# Tuning a minibinder against a RelE/ParE family toxin

The target is a type II toxin-antitoxin system RelE/ParE family toxin from the Bacteroidota/Chlorobiota group.

Target sequence: MSNLRKPIKVRLLKEAEEYFFAQSEKVQVKFHLAFDKVEAGHKGKWFEKLKGTDGLYEFRQSDHQKFYRVFAFWDSEERNTLIIGTHGFDKKSNKTPRKEIRKAEQIKRKYFETKISIK

Starting binder: MTLEELFERFLSNPENRAYAEEQGRRYAAWEAEYRRRHGGRAPTADDLPEENADDLAIGALFQALMEKRRRQ

The two are predicted to dock like this:
Amino acid sequence: MSNLRKPIKVRLLKEAEEYFFAQSEKVQVKFHLAFDKVEAGHKGKWFEKLKGTDGLYEFRQSDHQKFYRVFAFWDSEERNTLIIGTHGFDKKSNKTPRKEIRKAEQIKRKYFETKISIK
Amino acid sequence: MTLEELFERFLSNPENRAYAEEQGRRYAAWEAEYRRRHGGRAPTADDLPEENADDLAIGALFQALMEKRRRQ
């Protein structure tokens, strides 16, 4: 068993962090395990691309009552390379609400606009 | 907050601790079988079965924490 260097870091923006800490401690542990797995380069159902979006991905967790989601995107300009969590929400149906997608895409756009203007 | 710190807070609830203890027993049994099938080799995170990987990972955390405390 070896420790791979983590070329990837998960970073939660304020809204995503607020959602994370609002969940039960069990759900927080499950998300943290998923973040660690992704940072180690592992792939699985806990983190997948959202089809039909502008580069959004989602972290997925669930329990017997709810489906939990944290939307994210890659910031590949920083070389291995951040996964930026935009916000979280409880998924109540099989369909991802379009308003949550629009919100995440707005957060992504603002994130990159801010980086360019600081240069 | 580190995963260890978060996990210790999680364990402070008796229901969570009971769950983690049960998953620890399940992980130990799974790990023993994995080793028998793979010439004694230890499993990695990638080897956990998808359908209950999170539960078994919590079990592994519990076993690791208990082993750490026993050595101290």

Every structure here is computed, and the binding verdicts are predictions drawn from those structures, not measurements.

## Helix 1 and its neighbours

Could L3→Y, R9→K and Y19→D together give the starting binder a tighter hold on the target?

Prediction: No, a looser hold. In binder helix 1, Y3 meets target H32 as leucine did, and K9 rests against target E25, which arginine only grazed. In helix 2, D19 trades an aromatic contact with target K26 for a salt bridge. Pairing charges on an exposed surface may not repay the lost ring, though no replacement is tested alone. The starting binder remains the working design.

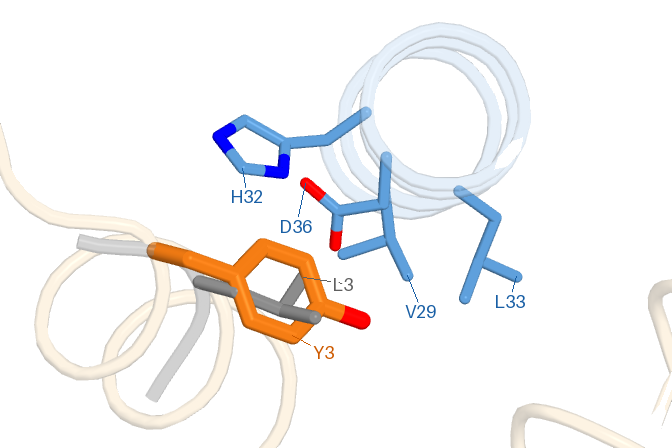
L3→Y near target V29, H32, L33 and D36, with the old side chain gray, the new one orange and target residues blue. These views use one predicted model apiece and draw its polar contacts as dashes; the text follows the consensus of the predictions, so the two can differ.

How would you rate L6→F, F10→L and E50→H as a combined modification?

Prediction: Very harmful, most likely. The variant has no reliably modelled position on the target. In helix 1, L6 had lain against target Q28, V29 and H32, and F10 against E25, K26 and V29, while loop residue E50 only brushed target K45. Enlarging one hydrophobic side chain and shrinking the other may spoil their fit around V29.

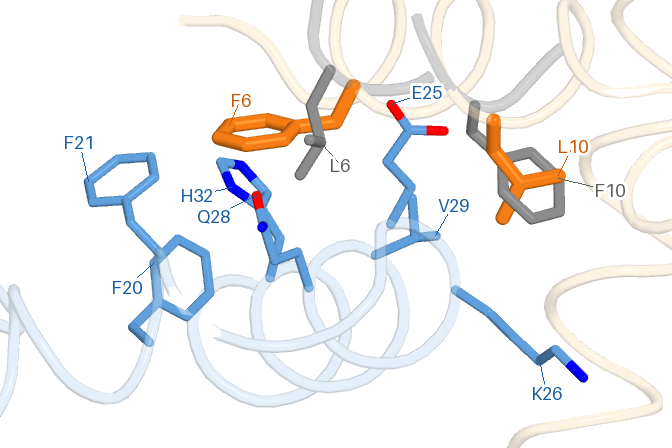
L6→F and F10→L by target E25, K26, Q28, V29 and H32.

Does F7→W help or harm binding?

Prediction: It harms it greatly. F7, in helix 1, sits against target V29, whereas W7 meets H32 and the whole binder shifts. Binder L3 leaves H32 for target V10 and F35, and binder L6 loses Q28 and V29. The larger indole ring seems not to fit the original arrangement.

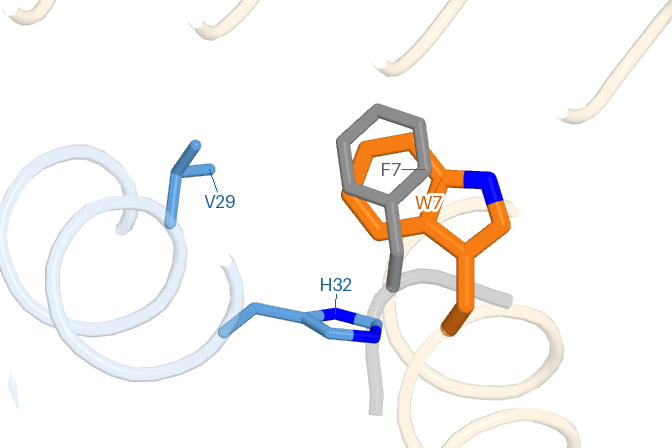
F7→W with target V29 and H32, the old binder laid onto the new pose.

## The loop and helix 3

True or false: E50→W makes this a weaker binder?

Prediction: True, it becomes weaker. Loop residue E50 only skims target K45, and tryptophan lies more fully against it. Losing a negative charge beside a lysine may cost more than the added contact returns.

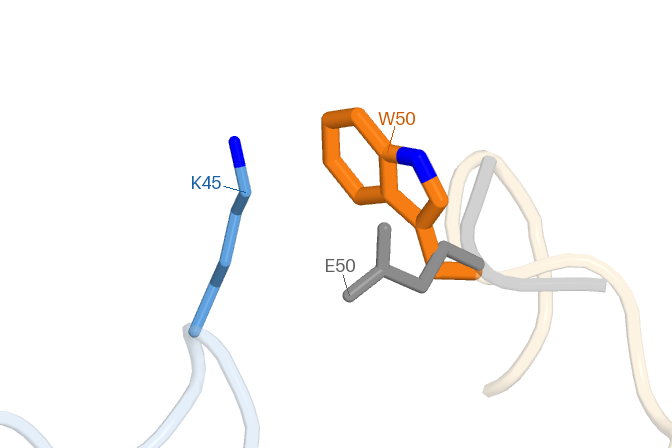
E50→W beside target K45.

Should the variant with D54→L and I58→L bind worse than the working design?

Prediction: No, it should bind better. Both positions are in helix 3. D54 had touched target K30 and formed a salt bridge with K37, while L54 nestles against A34, K37 and W46. L58 keeps isoleucine's contact with target V29, and binder A53 now reaches W46. This partly nonpolar patch may prefer an uncharged neighbour, but the two effects cannot be separated. Both replacements enter the working design.

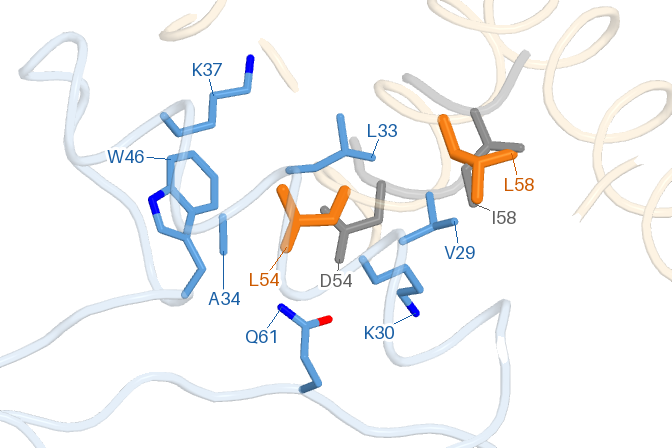
D54→L and I58→L among target V29, K30, A34, K37 and W46.

Suppose A45→H were introduced. What would happen to binding?

Prediction: Probably little change at all. In the loop, A45 touches target H42. Histidine instead leans on target K37 and hydrogen-bonds to it, apparently exchanging one modest contact for another. The working design keeps alanine.

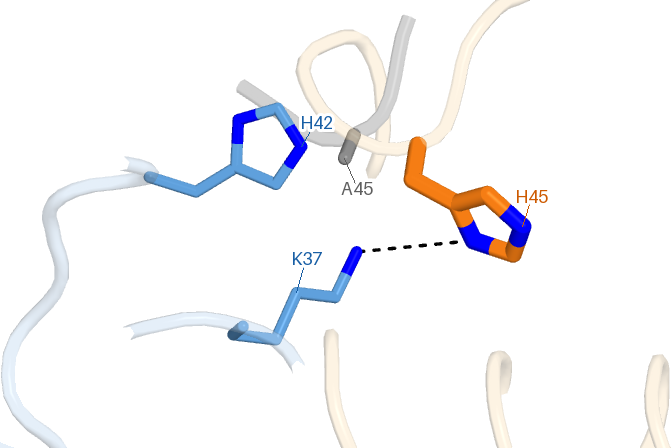
A45→H near target K37 and H42.

Could A45→P with L54→R tighten the binder's hold?

Prediction: No, a much looser hold. Loop residue P45 still touches target H42. In helix 3, R54 retains target W46 but gives up A34 and K37, reaching Q61 and hydrogen-bonding to the backbone of R60. This brings two positive arginines close together, a plausible penalty, though proline's rigidity may also contribute.

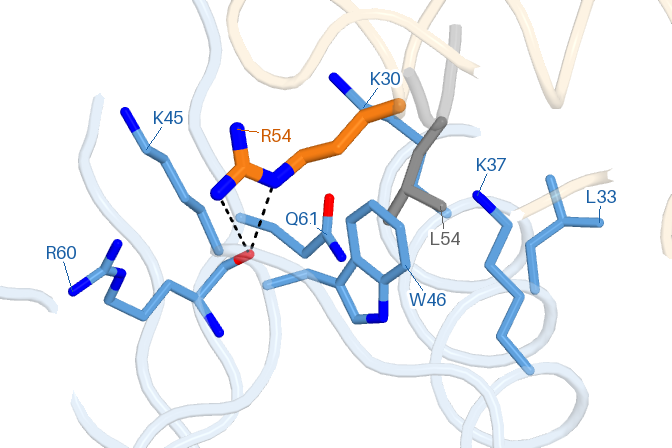
L54→R near target K37, W46, R60 and Q61.

How would you rate R41→S, E50→D and L54→E together?

Prediction: Harmful, most likely. In the loop, neither arginine nor serine at 41 has a lasting target contact, and D50 meets target K45 as glutamate did. In helix 3, E54 keeps target A34 and W46, adds K30 and Q61, and forms a salt bridge with K37. The contacts do not readily explain the loss, though partly burying a charge could be costly.

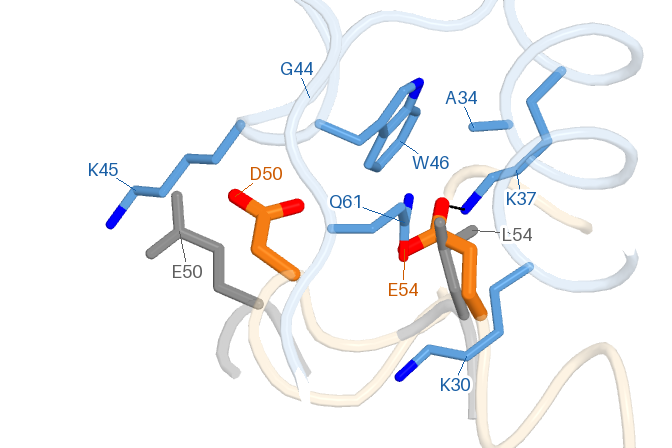
L54→E and E50→D among target K30, A34, K37, K45, W46 and Q61.

Do A53→L, D55→A and L58→E together help or harm binding?

Prediction: They harm it severely, and no dependable complex emerges. All three lie in helix 3, where A53 had touched target W46, D55 had formed a salt bridge with K30, and L58 had covered V29. Added bulk, a lost charge pair or a carboxylate beside valine could each be responsible.

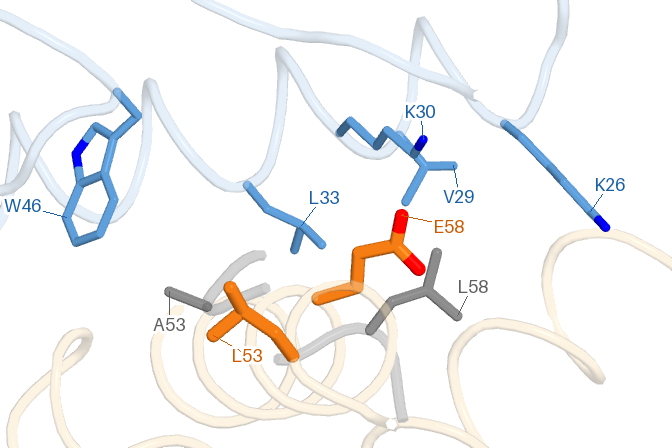
L58→E and A53→L near target V29, K30, L33 and W46.

## Around target V29 and K30

True or false: F7→T weakens binding?

Prediction: True, it becomes much weaker. The small, polar threonine in helix 1 hardly reaches target V29, and binder L6 and L58 lose their contacts with that valine too. The phenyl ring appears to support a whole hydrophobic cluster.

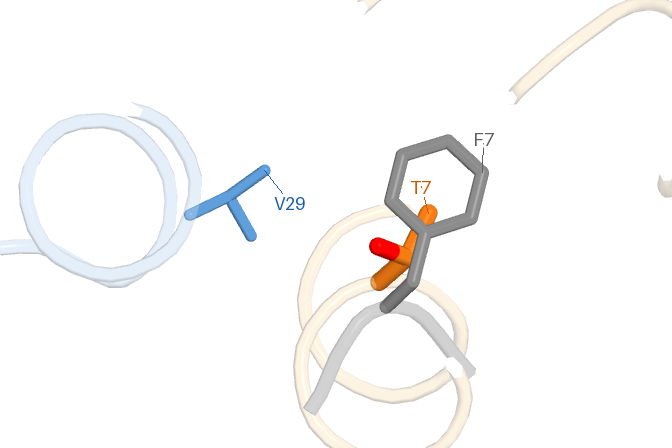
F7→T beside target V29.

Should the variant with L48→R and D55→H bind worse than the working design?

Prediction: Yes, far worse, with no trustworthy placement on the target. Loop residue L48 had grazed target K37, and D55 in helix 3 had paired with K30. Adding a positive charge and removing a negative one probably suits this lysine-rich face poorly.

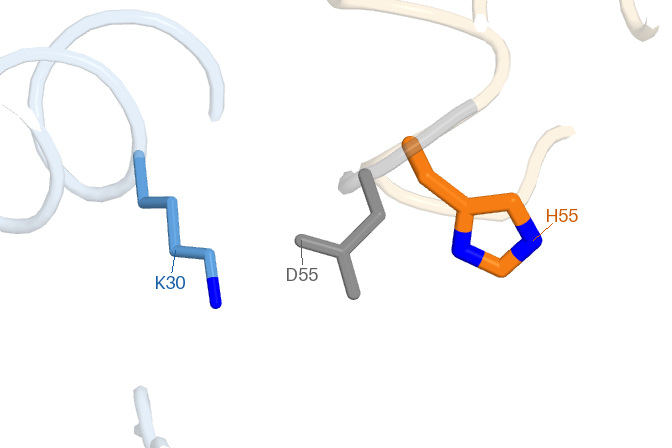
D55→H beside target K30.

Suppose F7→Y and N16→V were introduced together. What would happen?

Prediction: Binding would probably weaken sharply, and the binder's position becomes uncertain. N16, in helix 2, had only skirted target E25 and K26, whereas F7 in helix 1 had rested on V29. Tyrosine's hydroxyl may be unwelcome in that nonpolar cluster, consistent with the other replacements at 7, but V16 could share the blame.

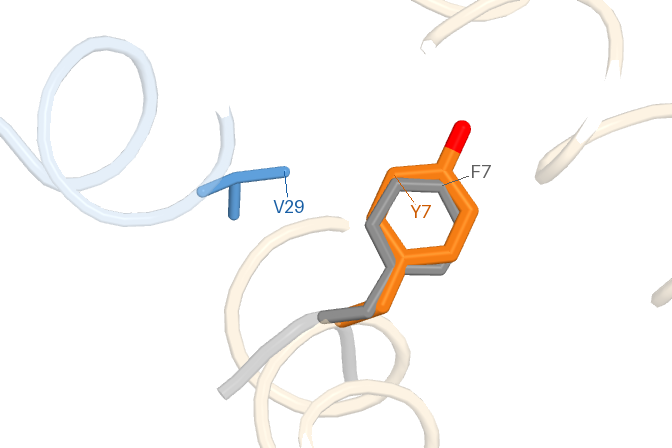
F7→Y with target V29, the variant laid onto the earlier design's pose.

## The W46 patch and the interface edges

Could L54→G give the binder a tighter hold?

Prediction: Yes, a tighter hold. Leucine's contacts with target A34, K37 and W46 give way to glancing ones with K30, W46 and Q61. Elsewhere, binder A45 gains target W46, binder L3 gains L33, and the backbone of binder M1 hydrogen-bonds to H32. Glycine usually destabilizes helices, but removing this side chain from helix 3 may let the surfaces settle together better. G54 joins the working design.

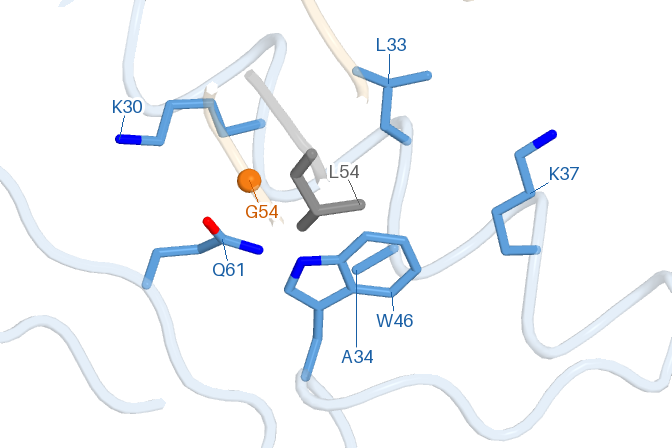
L54→G among target K30, A34, K37, W46 and Q61.

How would you rate L6→Y combined with N16→H?

Prediction: Harmful, most likely. Y6 keeps helix 1's contacts with target Q28, V29 and H32 and adds a hydrogen bond to Q28. H16, in helix 2, meets target E25 and K26, where asparagine only brushed E25. Other contacts rearrange: binder E15 gains a salt bridge with K26, but binder R9 loses one with E25, and binder L61 leaves target L33. The bulkier rings may disturb the surrounding fit.

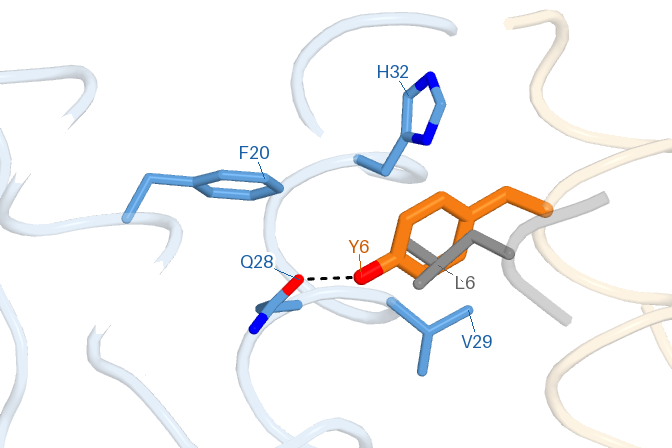
L6→Y by target Q28, V29 and H32.

Does L48→F help or harm binding?

Prediction: It harms it. In the working design, loop residue L48 now lies against target W46. Phenylalanine merely grazes K37, and binder D46 loses its hydrogen bond to the backbone of target G44. The rigid ring may nudge the loop out of place.

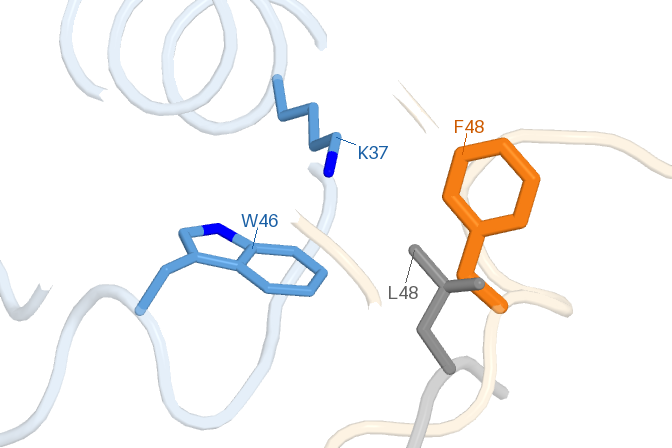
L48→F near target K37 and W46.

True or false: D46→R makes this a weaker binder?

Prediction: True, it becomes weaker. D46, in the loop, hydrogen-bonds to the backbone of target K43 and G44. Arginine makes only slight contact with target K43 and W46, and binder L48 loses W46 as well. A long, positive side chain seems a poor substitute for a short hydrogen-bond acceptor among these lysines.

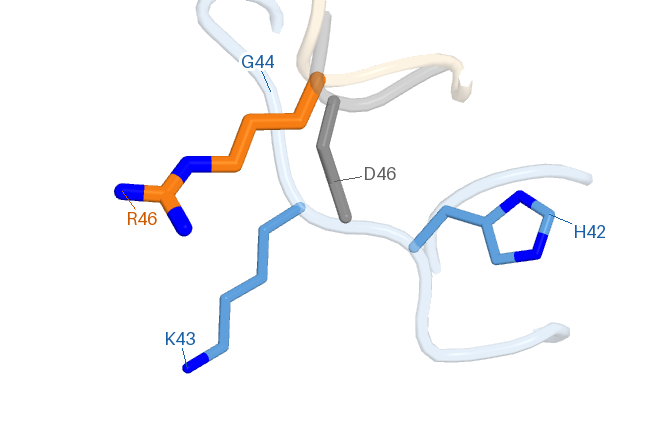
D46→R by target H42, K43 and G44.

Should the variant with N16→Q and T44→N bind worse than the working design?

Prediction: Yes, far worse. In helix 2, Q16 turns a faint contact with target E25 into a hydrogen bond, while loop residue N44 loses threonine's light touch on target H42. Binder M1, A45 and D46 also lose their links to target H32, W46 and G44, respectively. The local changes hardly explain so large a drop, though the loop may have been unsettled.

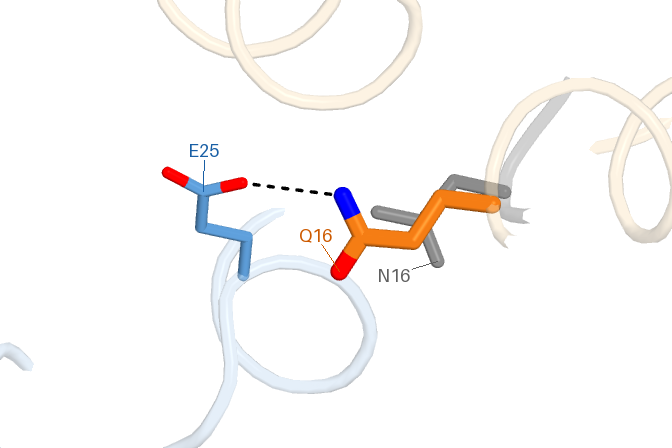
N16→Q beside target E25.

Suppose Y19→F, D46→S and A53→Q were introduced together. What would happen to binding?

Prediction: It would likely improve. F19 preserves helix 2's aromatic contact with target K26. In the loop, S46 keeps the hydrogen bond to the backbone of target K43, though not G44. In helix 3, Q53 retains alanine's contact with target W46 and adds hydrogen bonds to Q61 and the backbone of R60. These may outweigh the loss of binder M1's bond to H32 and binder L48's contact with W46, but no single replacement can take the credit. All three are carried forward.

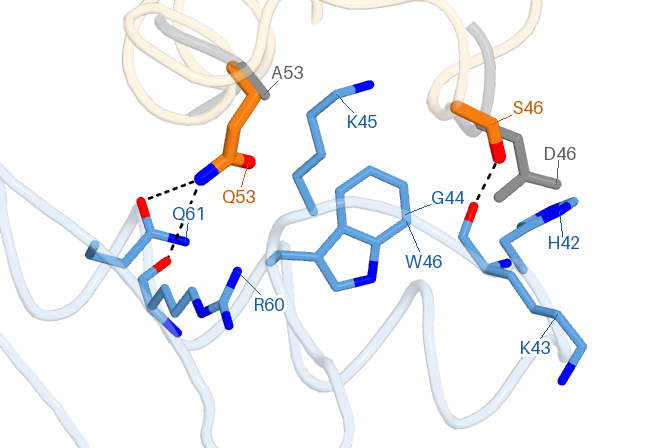
D46→S and A53→Q near target K43, G44, W46, R60 and Q61.

## What this target wants

That last variant is the best overall. It carries Y19→F, D46→S, A53→Q, D54→G and I58→L, has a confidently modelled interface, and is predicted to bind far better than the starting binder.

Final binder: MTLEELFERFLSNPENRAFAEEQGRRYAAWEAEYRRRHGGRAPTASDLPEENQGDLALGALFQALMEKRRRQ

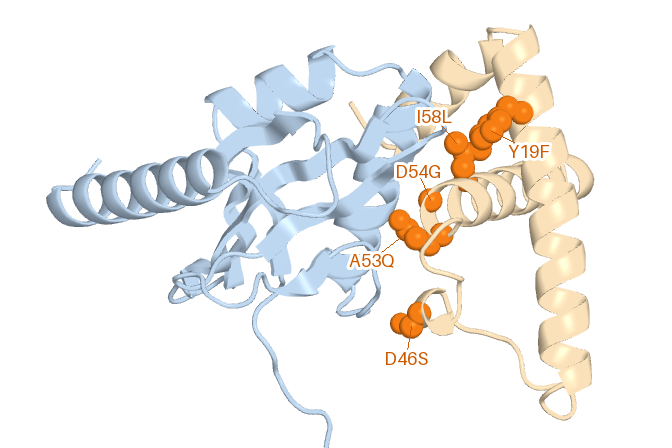
The final complex, with the target pale blue, the binder pale orange and the side chains that differ from the start as orange spheres.

The predictions favor a close hydrophobic fit on the target helix around V29. Binder L6, F7, F10 and L58 surround that valine, L3 and L61 cover target L33, and F19 lies against K26. The evidence is clearest for phenylalanine at 7, where both a larger and a smaller side chain, each tested alone, sharply weaken predicted binding.

Near target W46, they favor leaving room, with glycine at binder position 54, alongside polar groups that reach the target backbone: a short one at 46 and glutamine at 53, though S46 and Q53 appear only in combination. The best design also pairs binder D55 with target K30, E50 with R60, and R9 with E25.

The predictions argue against bulky aromatics at binder positions 48 and 50 and against arginine at 46. Less certainly, since they come with other replacements, rings at 6, arginine at 48, charges at 54 or 58 and the loss of D55 also look worth avoiding. A new hydrogen bond or salt bridge is no assurance of better predicted binding, so the fit of the surrounding residues deserves as much attention as the contact gained.